Student: The starting design is a 66-residue minibinder against an EVE domain-containing protein from Halovivax.

The target sequence is: MSNVFLARCESPAFDETVVSPVDLTSVPEAPDGLADGESVRFWGVSDGSRNESNFAKLEPDDLVLFFRDDAYVATGRVETTVEDDEGWASDAFETGEPFTMLYSLSAVEEIQVPRAKVNRLFDYSDSYEPHGLLRVNPSNVDGSLAAIELALQRVSE

The starting binder is: MISVKELRKLLNELLKKYGSDKDDKGKDEAYELVKELEEFAKKFGSKLSKEAFETLKDFAKFILKL

Computed backbone of the complex, before any changes:
């Protein structure tokens, strides 16, 4: 059973590591297991018990919706997760918070969907927003992830 | 059998007829889109994989929620 996650992405790194792929030949060596080639898209979270709990639940092919400025601005599918104990991501990119846990992404699509519409999809209040990485309650994910992707793309501004 | 991937391609062709769901006019078009999806399901439902059929059903549901 695949999960949906909501992820805050307000730091400048987001445009450099998710919206655009990172060229690993142009940066210091990334943590082992982050990429299986010379290019990767990834995001991360900082230390904290809630972030650690949600990060531990990420599995390949899970859907992540990225939240910035009162809207969801991208979707992606989880490929792999890695620890970043040395702080590589935050040394190489302006992550705002010091990332210690990273996840790579495939099938990244840019969208522009107001917060309230996405919250309605998951039966959350219109003003709900993530503060880091949050797993959507599985009971509120009432359908296939492909259908969610298609519906968000259809209603995207 | 039509896979989820193939279903997405077929739906993209169908969706070219409909605008975005950005305003009140978008709501009316969403209801018309769902009617088209129901006709699509009548025509192609037996040829859809289990996963593709569930995706089509869920897509229609989500369009009406959004």
């Amino acid at each position: 059973m695949s999960n949906v996650f909501l992820a805050r992405c307000e730091s400048p790194a987001f445009d450099e590591t998710v919206v655009s792929p990172v060229d690993l030949t142009s940066v210091p060596e990334a943590p082992d297991g982050l990429a299986d080639g010379e290019s990767v898209r990834f995001w991360g979270v900082s230390d904290g018990s809630r972030n650690e709990s949600n990060f531990a639940k990420l599995e390949p092919d899970d859907l992540v919706l990225f939240f910035r400025d009162d809207a969801y601005v991208a979707t992606g599918r989880v490929e792999t997760t890695v620890e970043d104990d040395e702080g590589w991501a935050s040394d190489a990119f302006e992550t705002g918070e010091p990332f210690t846990m990273l996840y790579s992404l495939s099938a990244v699509e840019e969208i522009q969907v107001p917060r309230a519409k996405v919250n309605r999809l998951f039966d959350y209040s219109d003003s709900y927003e993530p503060h880091g990485l949050l797993r959507v309650n599985p009971s509120n994910v009432d359908g296939s992830l492909a259908a969610i992707e298609l519906a968000l793309q259809r209603v995207s501004e | 059998m039509i896979s989820v991937k193939e279903l997405r391609k077929l739906l993209n062709e169908l969706l070219k007829k409909y605008g975005s769901d950005k305003d009140d006019k978008g709501k009316d078009e969403a209801y018309e889109l769902v009617k088209e999806l129901e006709e699509f399901a009548k025509k192609f439902g037996s040829k859809l994989s289990k996963e593709a059929f569930e995706t089509l059903k869920d897509f229609a549901k989500f369009i009406l929620k959004l």

How does it sit on the target?

Tutor: All structures and binding effects here are computed, not measured, and may be mistaken. Residues numbered up to 66 below are the binder's, and higher numbers are the target's.

The binder's third helix supplies much of the interface. Phe59 rests on Leu150 and Ala151, Phe62 lies against Leu121, Ala147 and Ile148, and Ile63 meets Ala151 and Arg154. Thr55, Asp58 and Lys61 hydrogen-bond to the target loop from Asp142 to Ser144. From the first helix, Arg8 forms a salt bridge with Glu149, while the terminal Leu66 sits by Leu121 and Val155.

Student: Call the best design so far the template. What do Arg8Lys and Asn12Ser do to it?

Tutor: Predicted binding is essentially unchanged, so the template stays. Lys8 keeps the salt bridge to Glu149 and the packing against Leu150, suggesting that either long, positive side chain can serve. Position 12 has no lasting target contact before or after.

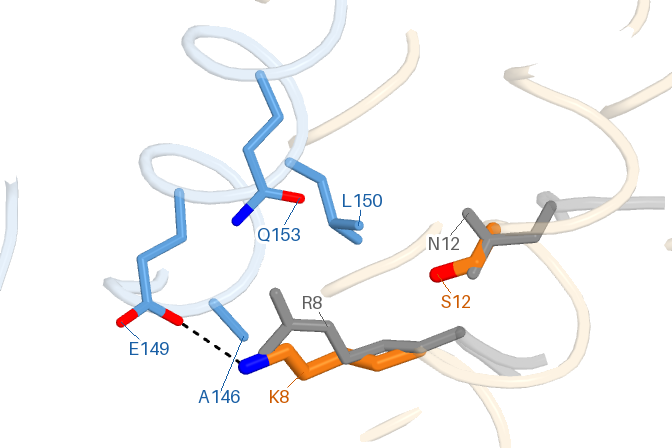
Arg8Lys and Asn12Ser, with old side chains gray, new ones orange, and target Ala146, Glu149, Leu150 and Gln153 blue. Each close-up shows one of several predicted models, with close polar atoms joined by dashes; the text follows the consensus of the predictions, so the two can differ.

Student: What about Leu15Ser with Leu66Val?

Tutor: This is a better predicted binder and becomes the template. In the first helix, Leu15 leaned on Arg154, whereas Ser15 hydrogen-bonds to it. The smaller Val66 gives up Ala151 but still covers Lys117, Leu121 and Val155, and Ile63 loses its contact with Arg154. Either substitution could account for the gain.

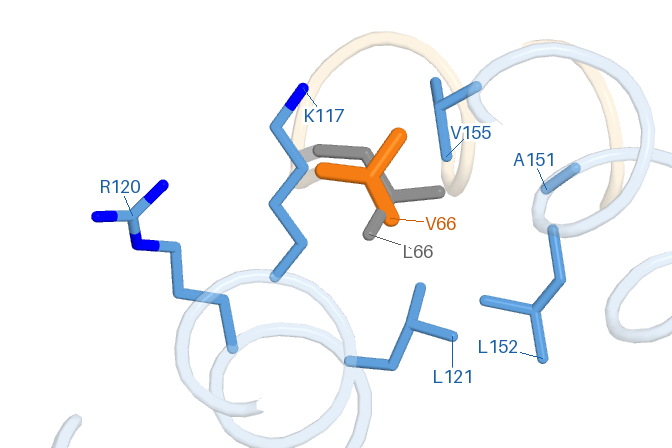
Leu66Val among target Lys117, Leu121, Ala151 and Val155.

Student: How do Ala30Glu and Val66Asp fare?

Tutor: Predicted binding is greatly reduced. Glu30, in the second helix, gains a salt bridge to Arg154, but Asp66 loses the valine's packing and only grazes Arg120. A carboxylate probably suits the nonpolar Leu121 and Val155 badly, although this step does not isolate that effect.

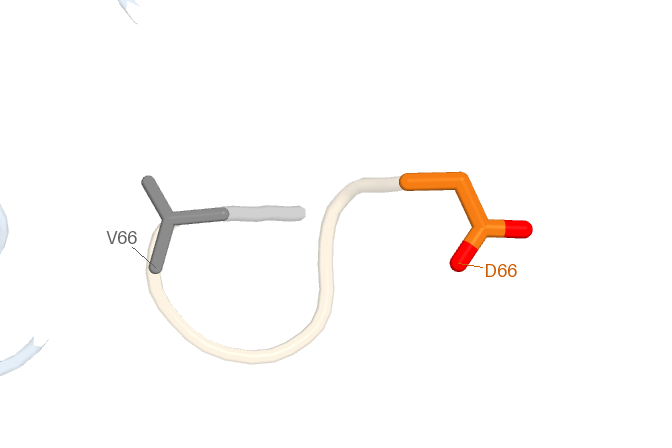
Val66Asp, with the old binder laid onto the new pose and no target residue near enough to draw.

Student: And Glu29Lys alone?

Tutor: It is predicted to improve binding and is carried forward. Both side chains merely brush Arg154 from the second helix, so direct contact does not explain the result. Elsewhere, Leu11 now meets Leu150 and the Tyr18 backbone hydrogen-bonds to Arg154, which may reflect a small shift in how the binder sits.

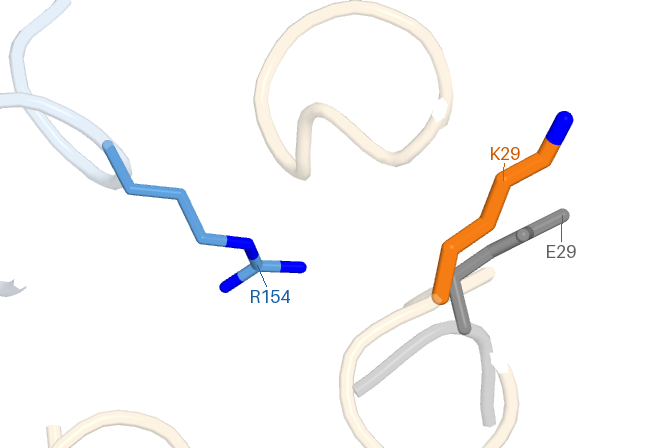
Glu29Lys beside target Arg154.

Student: What comes of combining Asn12Ser, Gly26Ser and Asp58Ser?

Tutor: The predicted effect is positive, and all three enter the template. Ser58 retains the aspartate's hydrogen bond to the Ser144 backbone and now packs against that residue as well as Gly143. A small, neutral side chain may suit a loop that carries the acidic Asp142. Ser12 and Ser26 make little or no target contact, but Asp24 gains a salt bridge to Arg120, so the credit cannot go to one substitution.

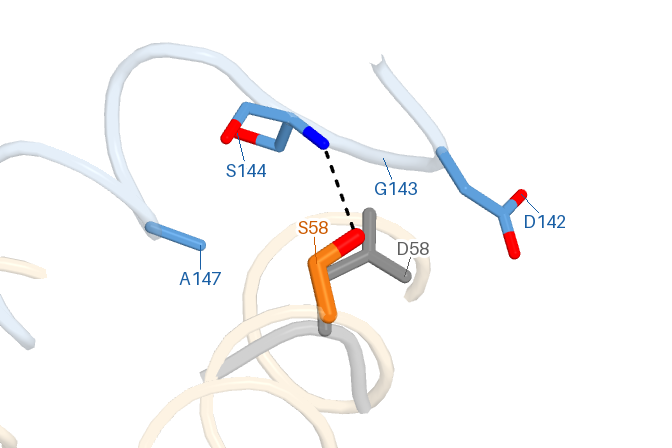
Asp58Ser with target Asp142, Gly143, Ser144 and Ala147.

Student: What does Asp21Pro do in the loop after the first helix?

Tutor: It gives a poorer predicted binder. Asp21 hardly engages the template's target partner, Arg154, while proline reaches Val155 and Ser156. However, Ser20 and Ile63 stop packing against Arg154, and the bridge from Asp24 to Arg120 breaks. Proline's restricted backbone may reshape the loop at its neighbours' expense.

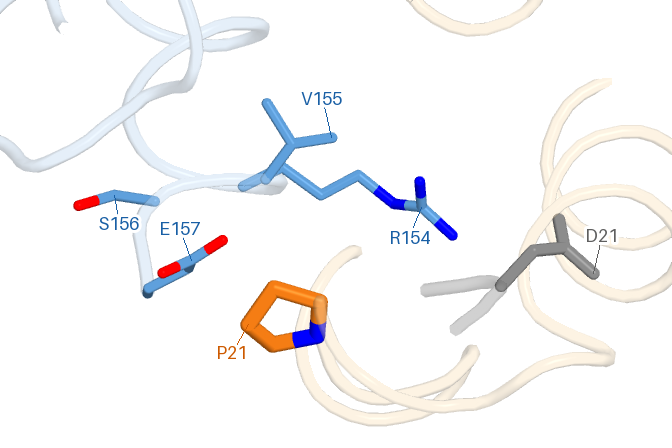
Asp21Pro near target Arg154, Val155 and Ser156, with the old binder laid onto the new pose.

Student: How about Arg8Leu and Ala30Ile?

Tutor: They are predicted to impair binding severely. The binder cannot be placed reliably, so its new contacts are unknown. Leucine cannot replace the arginine's salt bridge to Glu149, and isoleucine adds bulk near Arg154; either might contribute.

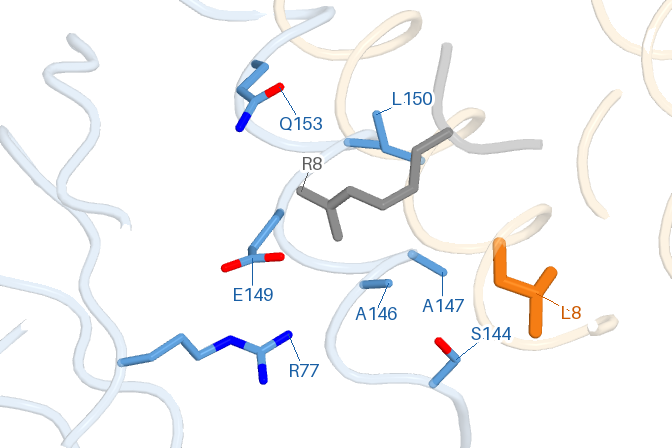
Arg8Leu near target Arg77, Glu149 and Leu150, with the variant laid onto the earlier design's pose.

Student: And Arg8Met, Lys65Tyr and Val66Glu together?

Tutor: The predicted effect is strongly negative, again without a dependable binding arrangement. In the template, Arg8 pairs with Glu149, and Lys65 and Val66 both lie against Leu121. Removing that charge pair and bringing an acid to a nonpolar patch are both plausible costs.

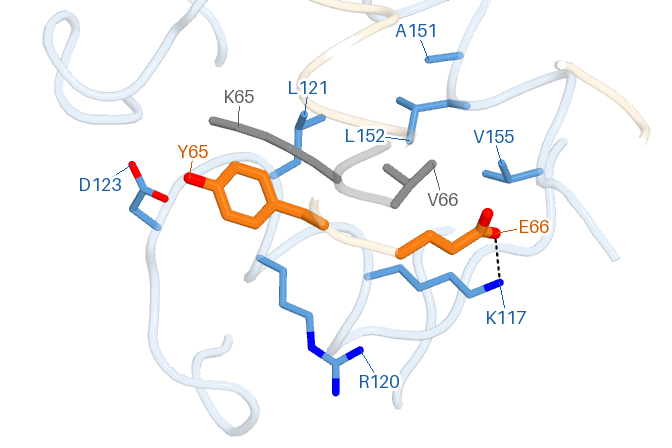
Val66Glu and Lys65Tyr with target Lys117, Leu121, Asp123 and Val155.

Student: What happens with Arg8His, Ala30Gln and Val66Trp?

Tutor: That is a much poorer predicted binder. Trp66 reaches further than valine, adding Ala151 and Leu152, while Gln30 stays at the fringe of Arg154. His8 keeps Leu150 but loses the bridge to Glu149, and Asp24 parts from Arg120. The lost charge pairs may outweigh the extra packing, or tryptophan may itself be too bulky.

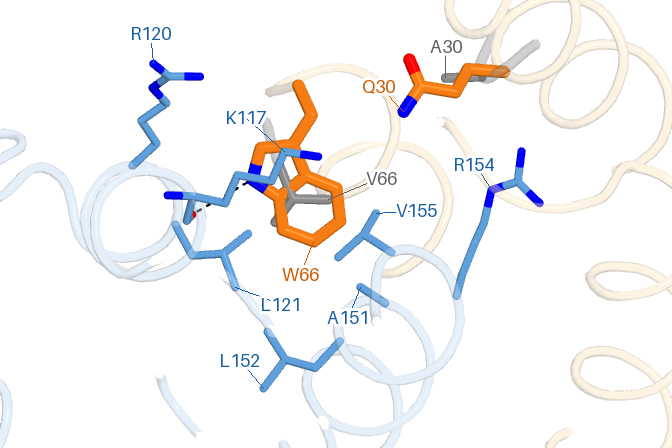
Val66Trp and Ala30Gln with target Lys117, Leu121, Leu152, Arg154 and Val155.

Student: What of Asp24Ser, Phe59Glu and Lys65Arg?

Tutor: Predicted binding is sharply reduced, and no trustworthy placement emerges. Asp24 had bridged to Lys117 and Arg120, which serine cannot do, and Phe59 had covered Leu150 and Ala151, an unlikely home for a charge. Lys65Arg looks the mildest chemically, but the three effects are not separated.

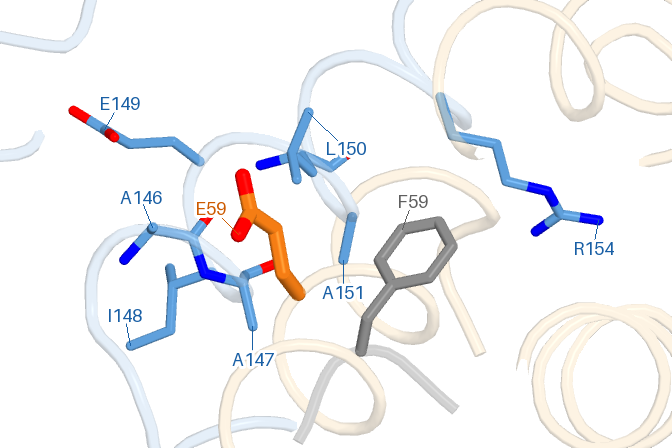
Phe59Glu near target Leu150 and Ala151, with the variant laid onto the earlier design's pose.

Student: How does Ile63Glu do by itself?

Tutor: It is predicted to impair binding greatly. Glu63 forms a salt bridge with Arg154 but abandons Ala151, and Val66 loses its packing against Lys117. Taking a carboxylate out of water is costly, and the new bridge apparently cannot make up for the missing hydrophobic side chain.

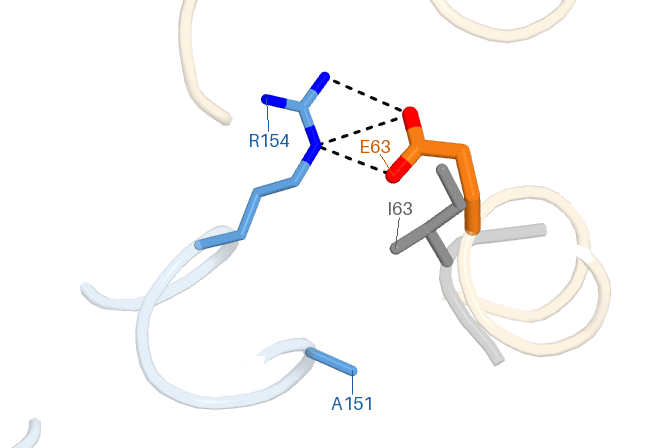
Ile63Glu with target Ala151 and Arg154.

Student: And Lys61Leu with Val66Asn?

Tutor: The pair makes a far poorer predicted binder, whose position on the target is uncertain. Leucine cannot reproduce the salt bridge and hydrogen bond from the Lys61 side chain to Asp142. Asparagine puts a polar amide where valine met Leu121 and Val155. Both changes could be harmful.

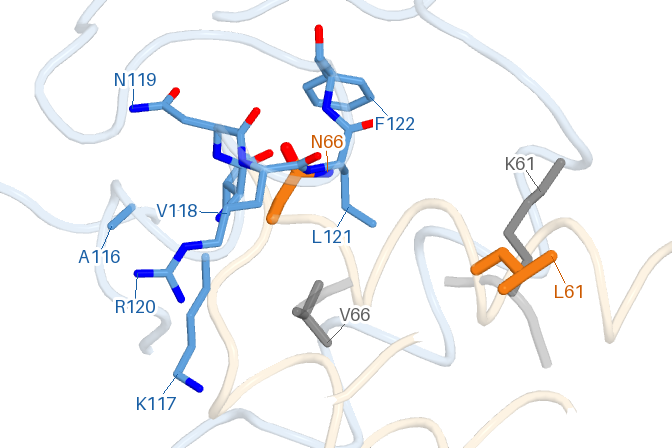
Val66Asn and Lys61Leu with target Lys117, Arg120 and Leu121, the variant laid onto the earlier design's pose.

Student: What do Ser58Thr, Lys61Arg and Val66Ile do?

Tutor: Their predicted effect is negative. Thr58 loses the hydrogen bond to Ser144, and Arg61 keeps the salt bridge to Asp142 but not the bond to its backbone. Ile66 leaves Leu121, and Ile63 comes away from Ala151 and Arg154. Each substitution preserves chemical character, so exact size and shape seem to matter somewhere along this stretch.

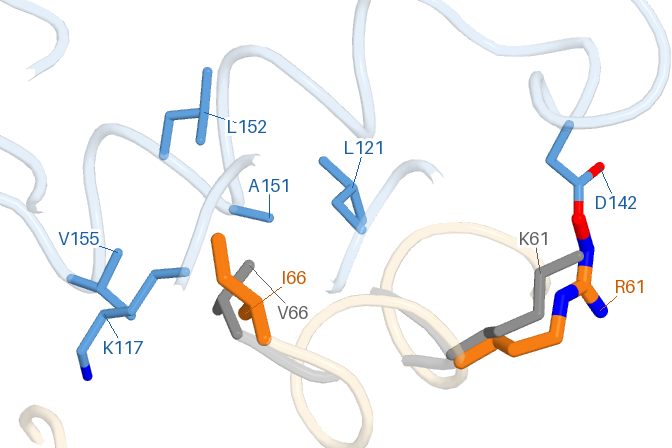
Val66Ile and Lys61Arg with target Lys117, Leu121, Asp142 and Val155.

Student: What about Leu11Phe in the first helix?

Tutor: Predicted binding is reduced. Phenylalanine rests on Leu150 just as leucine did, and Thr55 gains packing against Ser144, but Ile63 loses Arg154. The ring finds no new partner and may nudge the neighbouring helix.

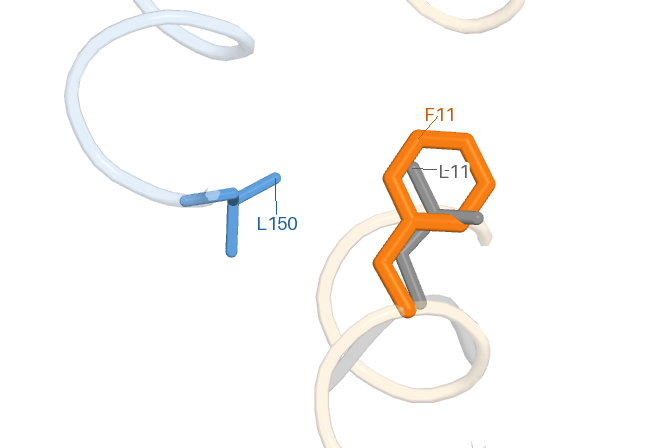
Leu11Phe against target Leu150.

Student: How do Ile63Leu and Lys65Phe turn out?

Tutor: They have a large negative predicted effect. Leu63 holds Arg154 but loses Ala151, as Glu63 did. Phe65 only skims Arg120 and Leu121, where lysine had packed against Leu121, and Asp24 loses its bridge to Arg120. Isoleucine's branching may be what reaches Ala151, though position 65 could share the blame.

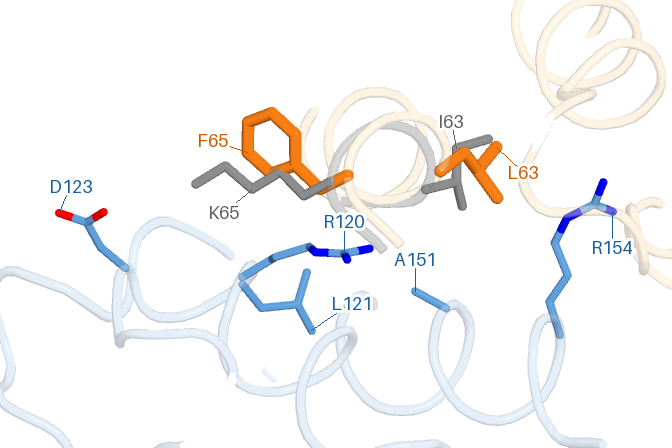
Lys65Phe and Ile63Leu with target Arg120, Leu121, Ala151 and Arg154.

Student: And Val4Ile?

Tutor: Predicted binding stays about the same, and the template keeps valine. Val4 scarcely reaches Ala146 and Ile4 has no persistent contact, which fits a position at the edge of the interface.

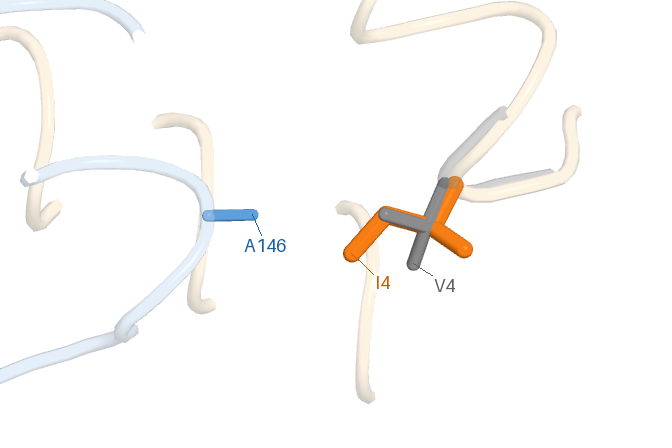
Val4Ile near target Ala146.

Student: What follows from Gly19Arg with Phe62Leu?

Tutor: This step is predicted to impair binding. Gly19 bonded to Arg154 through its own backbone; Arg19 instead bonds to the backbones of Arg154 and Ser156. Leu62 retains Leu121, Ala147 and Ile148 but falls short of Asp142 and Gly143. Ser20, Asp24 and Ser58 also lose contacts, despite gains such as a bridge from Lys65 to Asp142. The missing ring, an altered loop or both may be responsible.

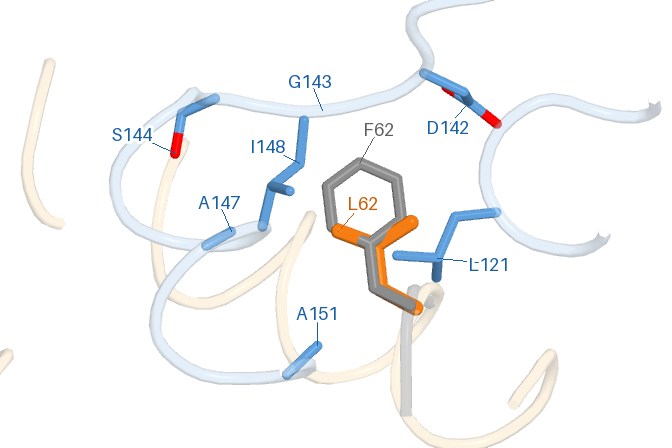
Phe62Leu with target Leu121, Asp142, Gly143, Ala147 and Ile148.

Student: What about Arg8Leu, Lys29Leu and Leu33Val?

Tutor: Predicted binding is heavily reduced, with no reliable complex to inspect. The step removes the partner of Glu149, replaces the lysine favored earlier, and shortens a second-helix residue that lay against Arg154. Every variant lacking arginine or lysine at position 8 has fared badly, though always with other substitutions alongside.

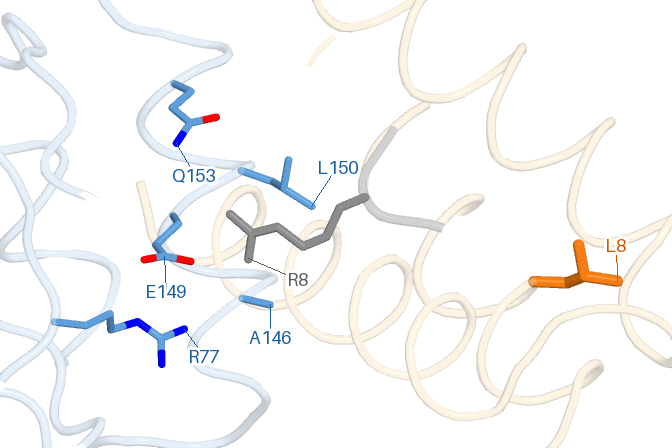
Arg8Leu with target Ala146, Glu149 and Leu150, the variant laid onto the earlier design's pose.

Student: And Gly19Tyr alone?

Tutor: It yields a much poorer predicted binder. Tyrosine lies against Arg154, but the backbone hydrogen bond is gone. Ser20 and Leu33 lose their packing against that arginine, and Asp24 separates from Arg120. Glycine may allow a loop shape that larger residues disturb, which would also fit the Arg19 variant.

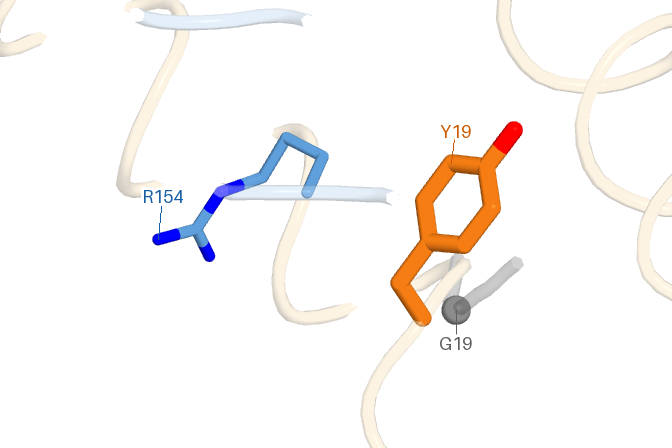
Gly19Tyr beside target Arg154.

Student: Which design comes out best overall?

Tutor: The template from the fifth step, a far better predicted binder than the start, with a confidently modelled interface. It carries Asn12Ser, Leu15Ser, Gly26Ser, Glu29Lys, Asp58Ser and Leu66Val.

Its sequence is: MISVKELRKLLSELSKKYGSDKDDKSKDKAYELVKELEEFAKKFGSKLSKEAFETLKSFAKFILKV

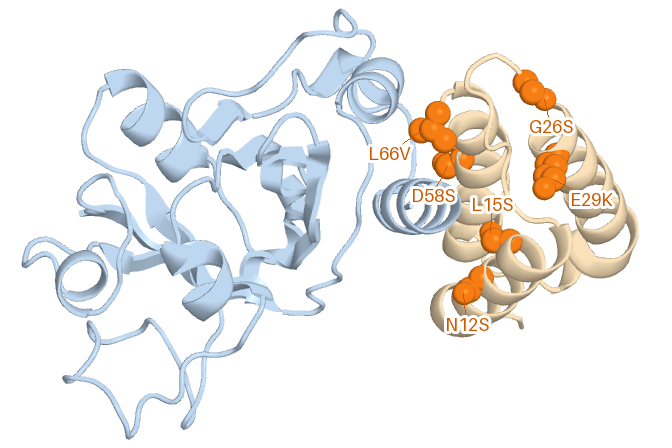
The whole final complex, with the target pale blue, the binder pale orange and side chains that differ from the start as orange spheres.

Student: So what does this target want from a binder?

Tutor: The predictions favor a hydrophobic centre of Phe59, Phe62, Ile63 and a compact Val66, covering target Leu121 and the helix face from Ala147 to Val155, with Leu11 alongside. Around it they favor matched charges: arginine or lysine at position 8 for Glu149, Lys61 for Asp142, and Asp24 for Lys117 and Arg120. The small hydroxyl side chains of Thr55 and Ser58 suit Ser144, while Ser15, Gly19, Ser20 and Leu33 surround Arg154. Lysine is preferred to glutamate at position 29, for reasons the contacts leave open.

The clearest things to avoid, each seen alone, are glutamate at 63 and tyrosine at 19, followed by proline at 21 and phenylalanine at 11. Combined steps also warn, less certainly, against polar residues at 59 or 66 and against losing the positive charge at 8. In these predictions, a new salt bridge does not pay for disrupting the hydrophobic centre.